Recognizing the bacterial ribonuclease P protein with a nanobody

The protein component of bacterial ribonuclease P poses a mixed chemical problem. At this site, helices, strands and loops set aromatic and aliphatic side chains among lysines and arginines, so a partner must accommodate oily and charged groups side by side.

Target sequence: MSTLNFPKSARLLRPAEFKNVFNDPVRFSRNGVIVLARKTASGTARVGLAVAKKHVKRAHERNRIKRLARETFRLHPVRNCGMDCVVLVRHGVAEASNEELRTALNAAWKRLFEQCAAS

Starting nanobody: QVQLQESGGGLVEAGGSLRLSCLGSGLDDRYINVGWFRQAPGKEREFVASILLDLGLINYADSVKGRFTISRDNAKNTVYLQMSSLKPEDTAVYYCAGIRVSGERVWGQGTQVTVSS

The predicted pose of the binder on its target:
């Protein structure tokens, strides 16, 4: 497994796959970061990044949030769980520091990992 | 503080139509997602339809595709479920449900839909 990369197989790419997460998700929210997820029959996690321009106007801030989400996901054991995940944001999330965002994202991955592992 | 209230349930003949409404204070700014679930007697609650409010993304359970339509009236802060071509197997208590921006799942009280042959 290429554990240091964020491969296409770990990304939610199709609209239908993206939509299915919202049917009845496991849910996490902290500091303007929202993560929704659905268990799948797959042996690996996939993540979609829905950092809407409506909530984060500046492109470099959207890219910062996306980068932190990818980095934290790539480095977390949750990537080996059968989960499809979507990262969303609220207004004001860009005011959070990198450390605050990493903390929120890692808390989300931990919550999802507990759902996967505890079953 | 947001309460979801369903209305529009009732008795209808097979092939008929009903429109369910989900009225809730704060739907526009307090919810990520709003949708409909149903529970038939002796069965587990199942997903019917949902709308992701910021992006307008809509999803339906396979069993209702082509017959049910979810929509939103921004002026009335209401989400609707238009049900057409109703079948006896659609008989259930229908629940409006939302996911708040806090991550909290919120349920309405439910409205009975009964489809007779």
């Amino acid at each position: 497994m290429s554990t240091l990369n964020f491969p296409k197989s770990a990304r939610l790419l199709r609209p239908a796959e993206f939509k299915n997460v919202f049917n009845d998700p496991v849910r996490f929210s902290r500091n303007g970061v929202i993560v929704l997820a659905r268990k799948t029959a797959s042996g690996t996690a996939r993540v979609g990044l829905a950092v809407a321009k409506k909530h984060v106007k500046r492109a470099h801030e959207r890219n910062r949030i996306k980068r932190l989400a990818r980095e934290t996901f790539r480095l977390h054991p949750v990537r080996n769980c059968g989960m499809d995940c979507v990262v969303l944001v609220r207004h004001g999330v860009a005011e959070a520091s990198n450390e605050e965002l990493r903390t929120a994202l890692n808390a989300a991955w931990k919550r999802l990992f507990e759902q996967c592992a505890a079953s | 503080q947001v309460q979801l209230q369903e209305s529009g349930g009732g008795l209808v003949e097979a092939g008929g139509s009903l429109r369910l409404s989900c009225l809730g204070s704060g739907l526009d700014d307090r919810y990520i997602n709003v949708g409909w679930f149903r529970q038939a007697p002796g069965k587990e609650r199942e997903f019917v339809a949902s709308i992701l409010l910021d992006l307008g993304l809509i999803n339906y359970a396979d069993s209702v595709k082509g017959r049910f339509t979810i929509s939103r009236d921004n002026a009335k802060n209401t989400v609707y479920l238009q049900m057409s071509s109703l079948k006896p197997e659609d008989t259930a208590v229908y629940y409006c449900a939302g996911i708040r921006v806090s991550g909290e799942r919120v349920w309405g009280q439910g409205t009975q839909v009964t489809v007779s042959s």

All structures and binding effects described here are predicted by computation, and none has been measured. Each variant makes swaps in the template, the best binder up to that point.

1. S50G and N59T in CDR2 accompany R105L in CDR3. Predicted binding is far weaker. In the template, N59 hydrogen-bonds to target N20 and N23, R105 forms a salt bridge with target D24, and S50 grazes target F22 and N23. Losing these polar links may be costly, but the variant has no reliable pose to inspect.

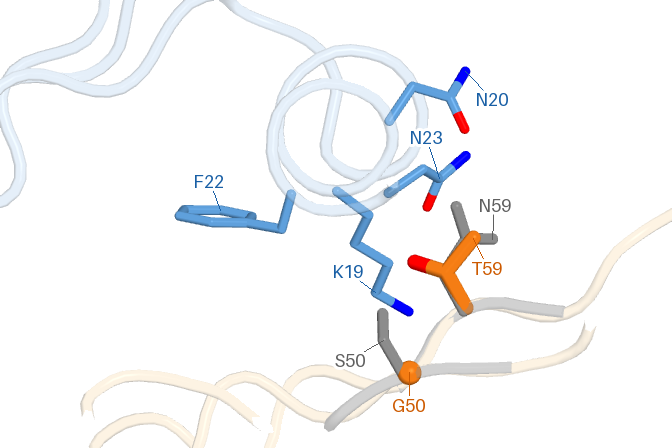
N59T and S50G are overlaid on the template pose near target K19, N20, F22 and N23, with old side chains gray, new ones orange and target residues blue. Each close-up shows one of several predicted models, with close polar atoms joined by dashes; some don't hold up in repeat predictions, and the text doesn't count them.

2. With L57G and I58D in CDR2 and G103N in CDR3, predicted affinity decreases sharply. Template L57 rests against target F18, while I58 and G103 make backbone hydrogen bonds to target K19 and R27, respectively. No dependable pose emerges, and uncovering the phenylalanine is only one possible cause.

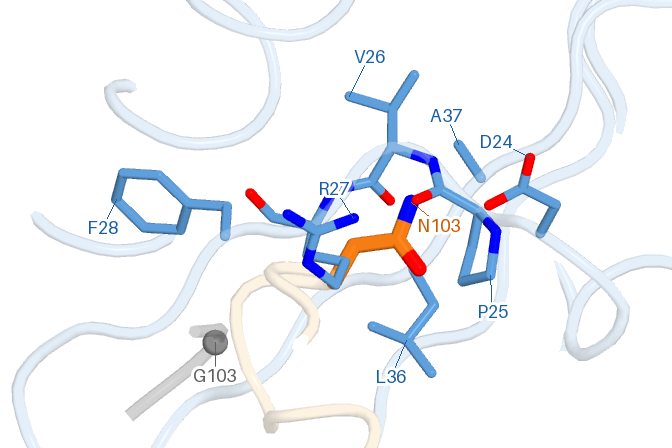
G103N is overlaid on the template pose near target P25, R27 and F28.

3. V101D, in CDR3, makes predicted binding much stronger. Like valine, the aspartate lies against target R90 and keeps a backbone hydrogen bond to target S29. Binder D54 gains a salt bridge to that arginine, and binder L55 reaches target F18. A negative charge plausibly suits this basic neighborhood. The variant becomes the template.

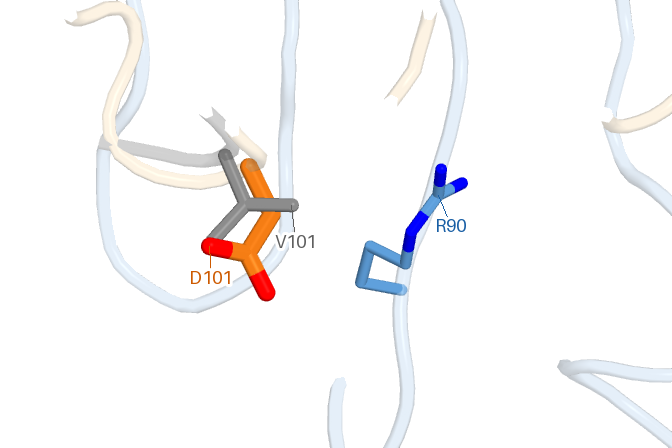
V101D is shown beside target R90.

4. Combining I32D and N33K in CDR1 with L57D greatly reduces predicted binding. Template I32 contacts target I34 and L88, N33 brushes target F22, and L57 meets target F18 and K19. The variant cannot be placed with confidence, but burying charges against these largely nonpolar partners probably costs too much hydration.

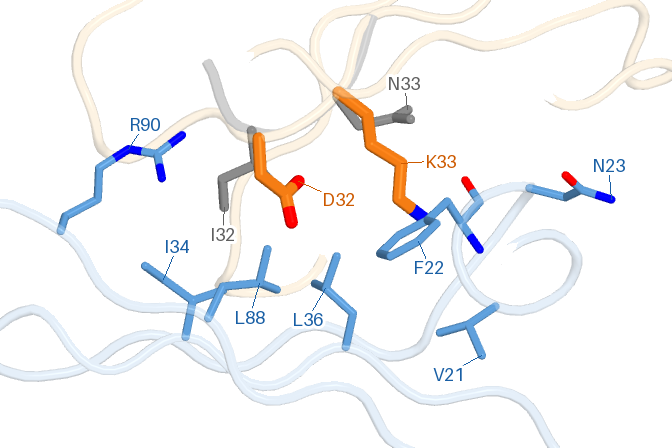
I32D and N33K are overlaid on the template pose near target F22, I34 and L88.

5. The CDR2 swap L55I is expected to give a weaker binder. Leucine touches target F18, whereas isoleucine finds no lasting partner. Binder D54 also loses its salt bridge to target R90, which now has the like-charged binder R30 nearby. Branching closer to the backbone seems to fit this version of the loop less well.

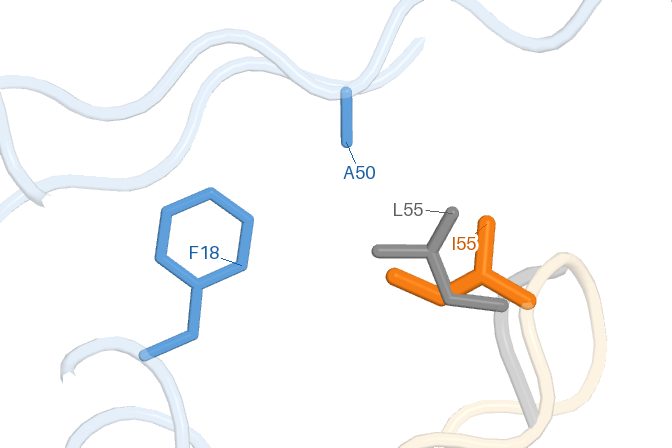
L55I is shown with target F18 and A50.

6. When L55I joins the CDR3 swaps I99V and G103A, predicted binding is much weaker. Position 55 again loses target F18, and the shorter V99 keeps target R27 but gives up P25 and L36. A103 adds packing against target R27 and F28, and binder N33 bonds to the backbone of target F22. The losses apparently outweigh these gains.

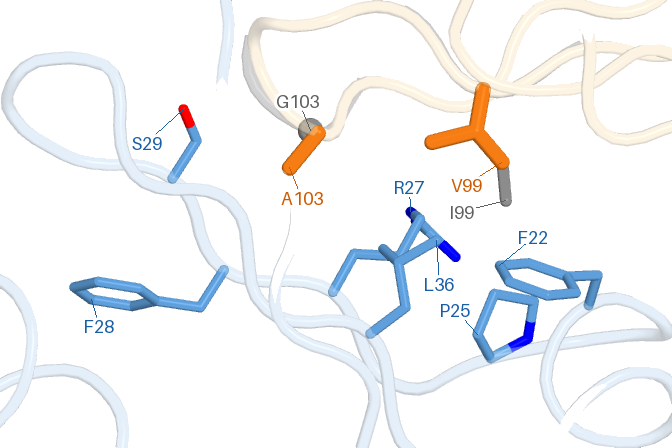
I99V and G103A are shown with target P25, R27, F28 and L36.

7. With N33L in CDR1, D54W in CDR2 and G103A, predicted affinity increases. L33 packs against target F22, which asparagine hardly reaches. W54 trades salt bridges to target K54 and R90 and a hydrogen bond to H55 for broad contact with target I34, H55, L88, V89 and R90. Binder D29 takes over polar contacts with target K54 and H55, while A103 lies along target R27, F28 and S29. Greater nonpolar burial is a likely reason, though no swap is isolated. All three enter the template.

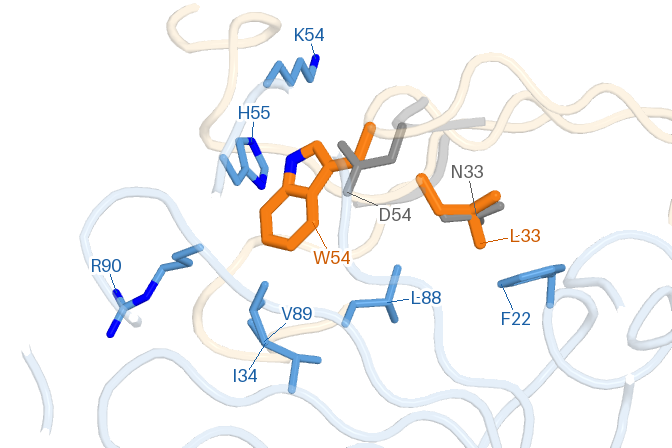
D54W and N33L are shown with target F22, I34, H55, L88 and R90.

8. I32V, L55I and N59G together improve predicted binding. V32 withdraws from target I34 and L88, both also contacted by binder W54. I55 adds target F18 to leucine's contacts with A50 and A52. G59 gives up most contact with target K19, while binder F47 and S50 settle against target F22, perhaps using the freed space. Either isoleucine suits the altered loop or its companions compensate for it. All three swaps are carried forward.

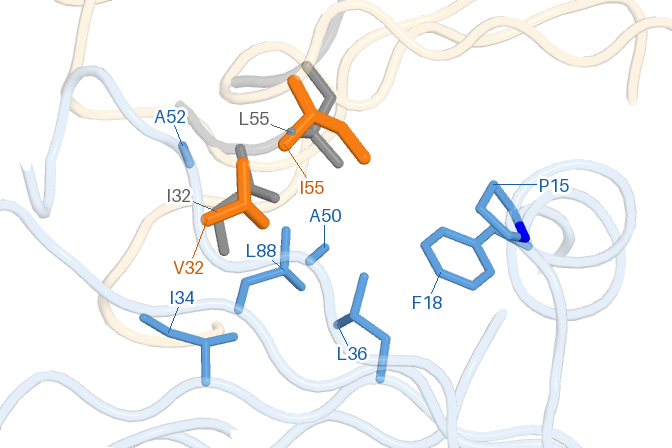
L55I and I32V are shown with target F18, I34, A50, A52 and L88.

9. A variant bearing R30I in CDR1, W54D and L57M is expected to be a weaker binder. D54 hydrogen-bonds to target H55 and pairs with R90, but lacks tryptophan's wide footprint. M57 keeps target P15 and F18 and adds F22, while I30 merely skims target R90. New salt bridges, including two elsewhere, seem not to repay the lost packing.

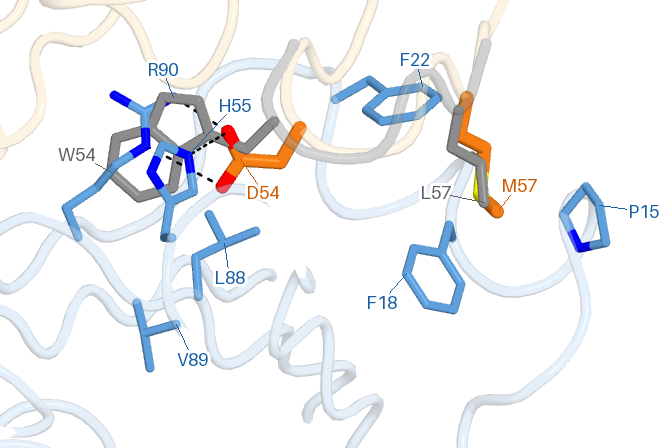
W54D and L57M are shown with target P15, F18, F22, H55 and R90.

10. E104A alone, in CDR3, greatly decreases predicted affinity. The glutamate only grazes target R27, and alanine has no stable contact. The pose shifts, however, and binder F47 and L52 lose target F22 as other contacts form. The local contacts do not explain so large an effect, though removing an acid near a basic surface may contribute.

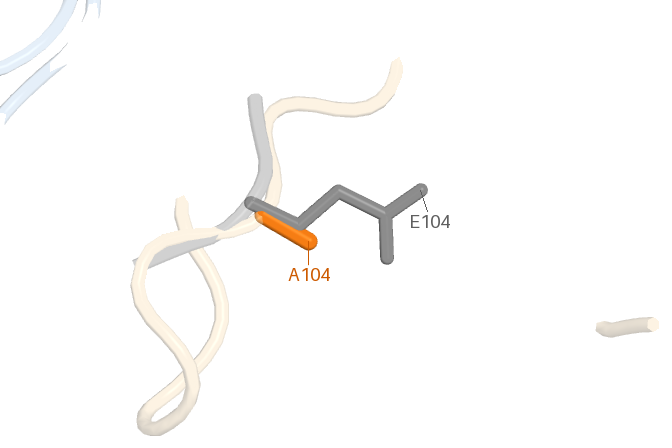
E104A is shown with the old binder overlaid on the new pose and no target residue close enough to draw.

11. Predicted binding is reduced by the CDR2 swaps W54D, I55L and I58T. In place of tryptophan's broad contact, D54 touches target A52 and hydrogen-bonds to H55. L55 retains target A50 but loses F18 and A52, and position 58 stays marginal. As in variant 9, diminished packing is the likely cost.

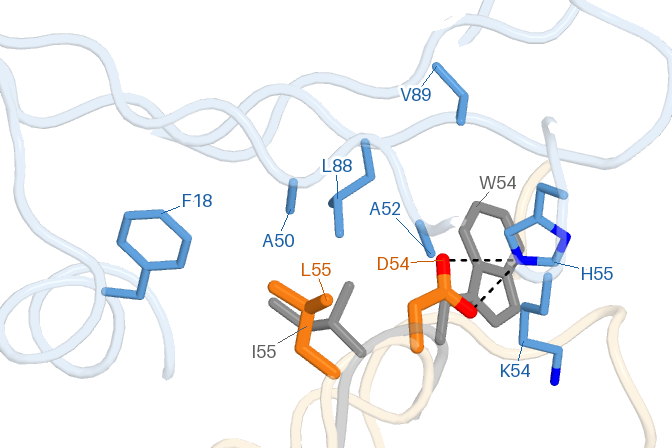
W54D and I55L are shown with target F18, A50, A52, H55 and L88.

12. L52K in CDR2, with S102A and A103I in CDR3, leaves predicted binding far weaker. Template L52 sits against target F18 and F22, S102 brushes target S29, and A103 fits against target R27 and F28. No credible pose results. A charge beside the aromatic rings or excess bulk along the strand could be responsible.

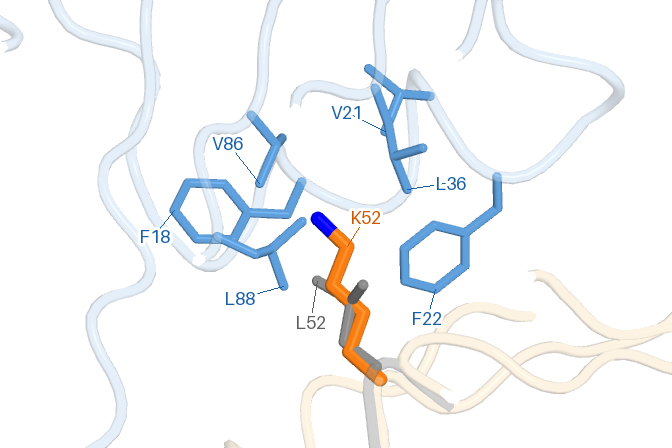
L52K is overlaid on the template pose near target F18, F22, L36 and L88.

13. With D28E in CDR1, L52S and I55L, predicted affinity falls steeply. E28 exchanges a backbone hydrogen bond to target K54 for a salt bridge, and L55 trades target A52 for L88. S52 loses target F18, while binder F47 and S50 leave target F22. Together with variant 12, this suggests that position 52 needs a substantial nonpolar side chain.

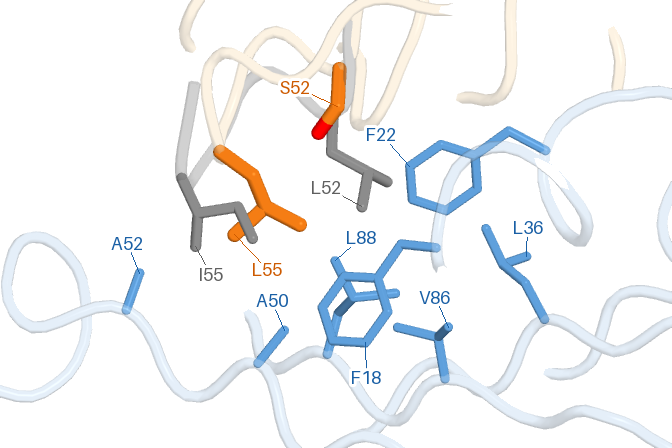
I55L and L52S are shown with target F18, F22, A50, A52 and L88.

14. The single swap I55A is expected to give a much weaker binder. Isoleucine spans target F18, A50 and A52, whereas the alanine variant has no trustworthy pose. A methyl group is presumably too small to fill this space.

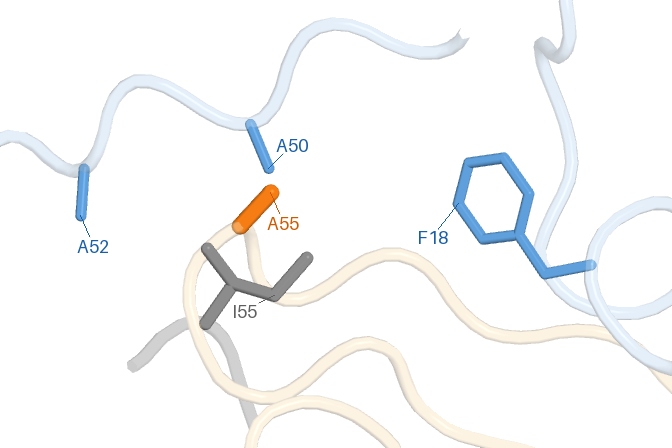
I55A is shown with target F18, A50 and A52.

15. For G59N with the CDR3 swaps R100L and S102T, predicted binding is weaker. N59 regains packing against target K19, but binder F47 and S50 lose target F22, reversing their gains in variant 8. Positions 100 and 102 make little or no contact before or after. The pattern favors glycine at 59 without isolating it.

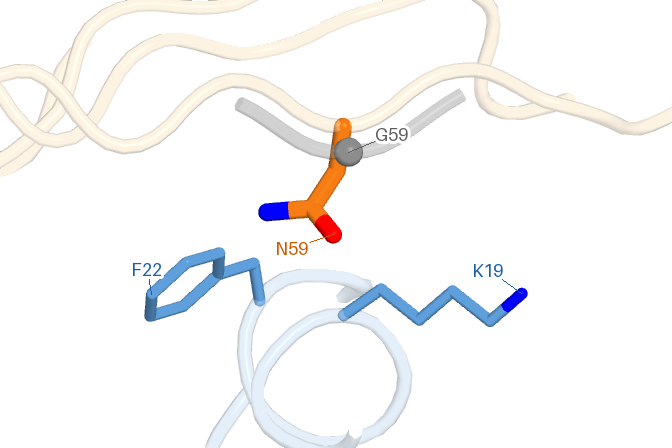
G59N is shown with target K19 and F22.

16. D29L in CDR1, I55V and L57R strongly reduce predicted binding. Template D29 lightly touches target K54 and H55, I55 covers target F18, A50 and A52, and L57 rests on target P15 and F18. The new pose is uncertain, but shortening one nonpolar residue and charging another probably disrupts this cluster.

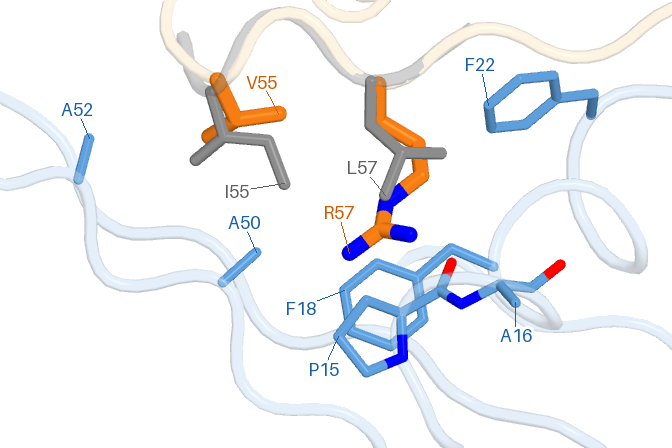
L57R and I55V are overlaid on the template pose near target P15, F18, A50 and A52.

The best design overall is variant 8, with far stronger predicted binding than the starting nanobody. It carries I32V, N33L, D54W, L55I, N59G, V101D and G103A.

Final sequence: QVQLQESGGGLVEAGGSLRLSCLGSGLDDRYVLVGWFRQAPGKEREFVASILLWIGLIGYADSVKGRFTISRDNAKNTVYLQMSSLKPEDTAVYYCAGIRDSAERVWGQGTQVTVSS

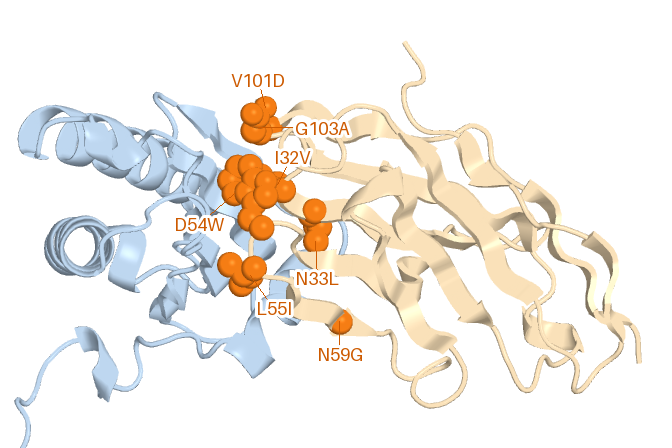
The final complex is shown with the target pale blue, the binder pale orange and side chains that differ from the start as orange spheres.

For this target, the predictions favor a nonpolar cover over its helical F18 and F22, supplied mainly by binder L33, F47, L52, I55 and L57, with glycine at 59 apparently leaving room. At binder position 54, they favor a broad aromatic ring reaching target I34, H55 and L88 through R90. Along the target strand from R27 to S29, they favor backbone hydrogen bonds from CDR3, with isoleucine at 99, a small residue at 103, and acids at 101 and 104. They argue against placing charges in the nonpolar cluster, shrinking binder positions 52 or 55, trading broad packing for salt bridges, and assuming that a residue with little contact is dispensable.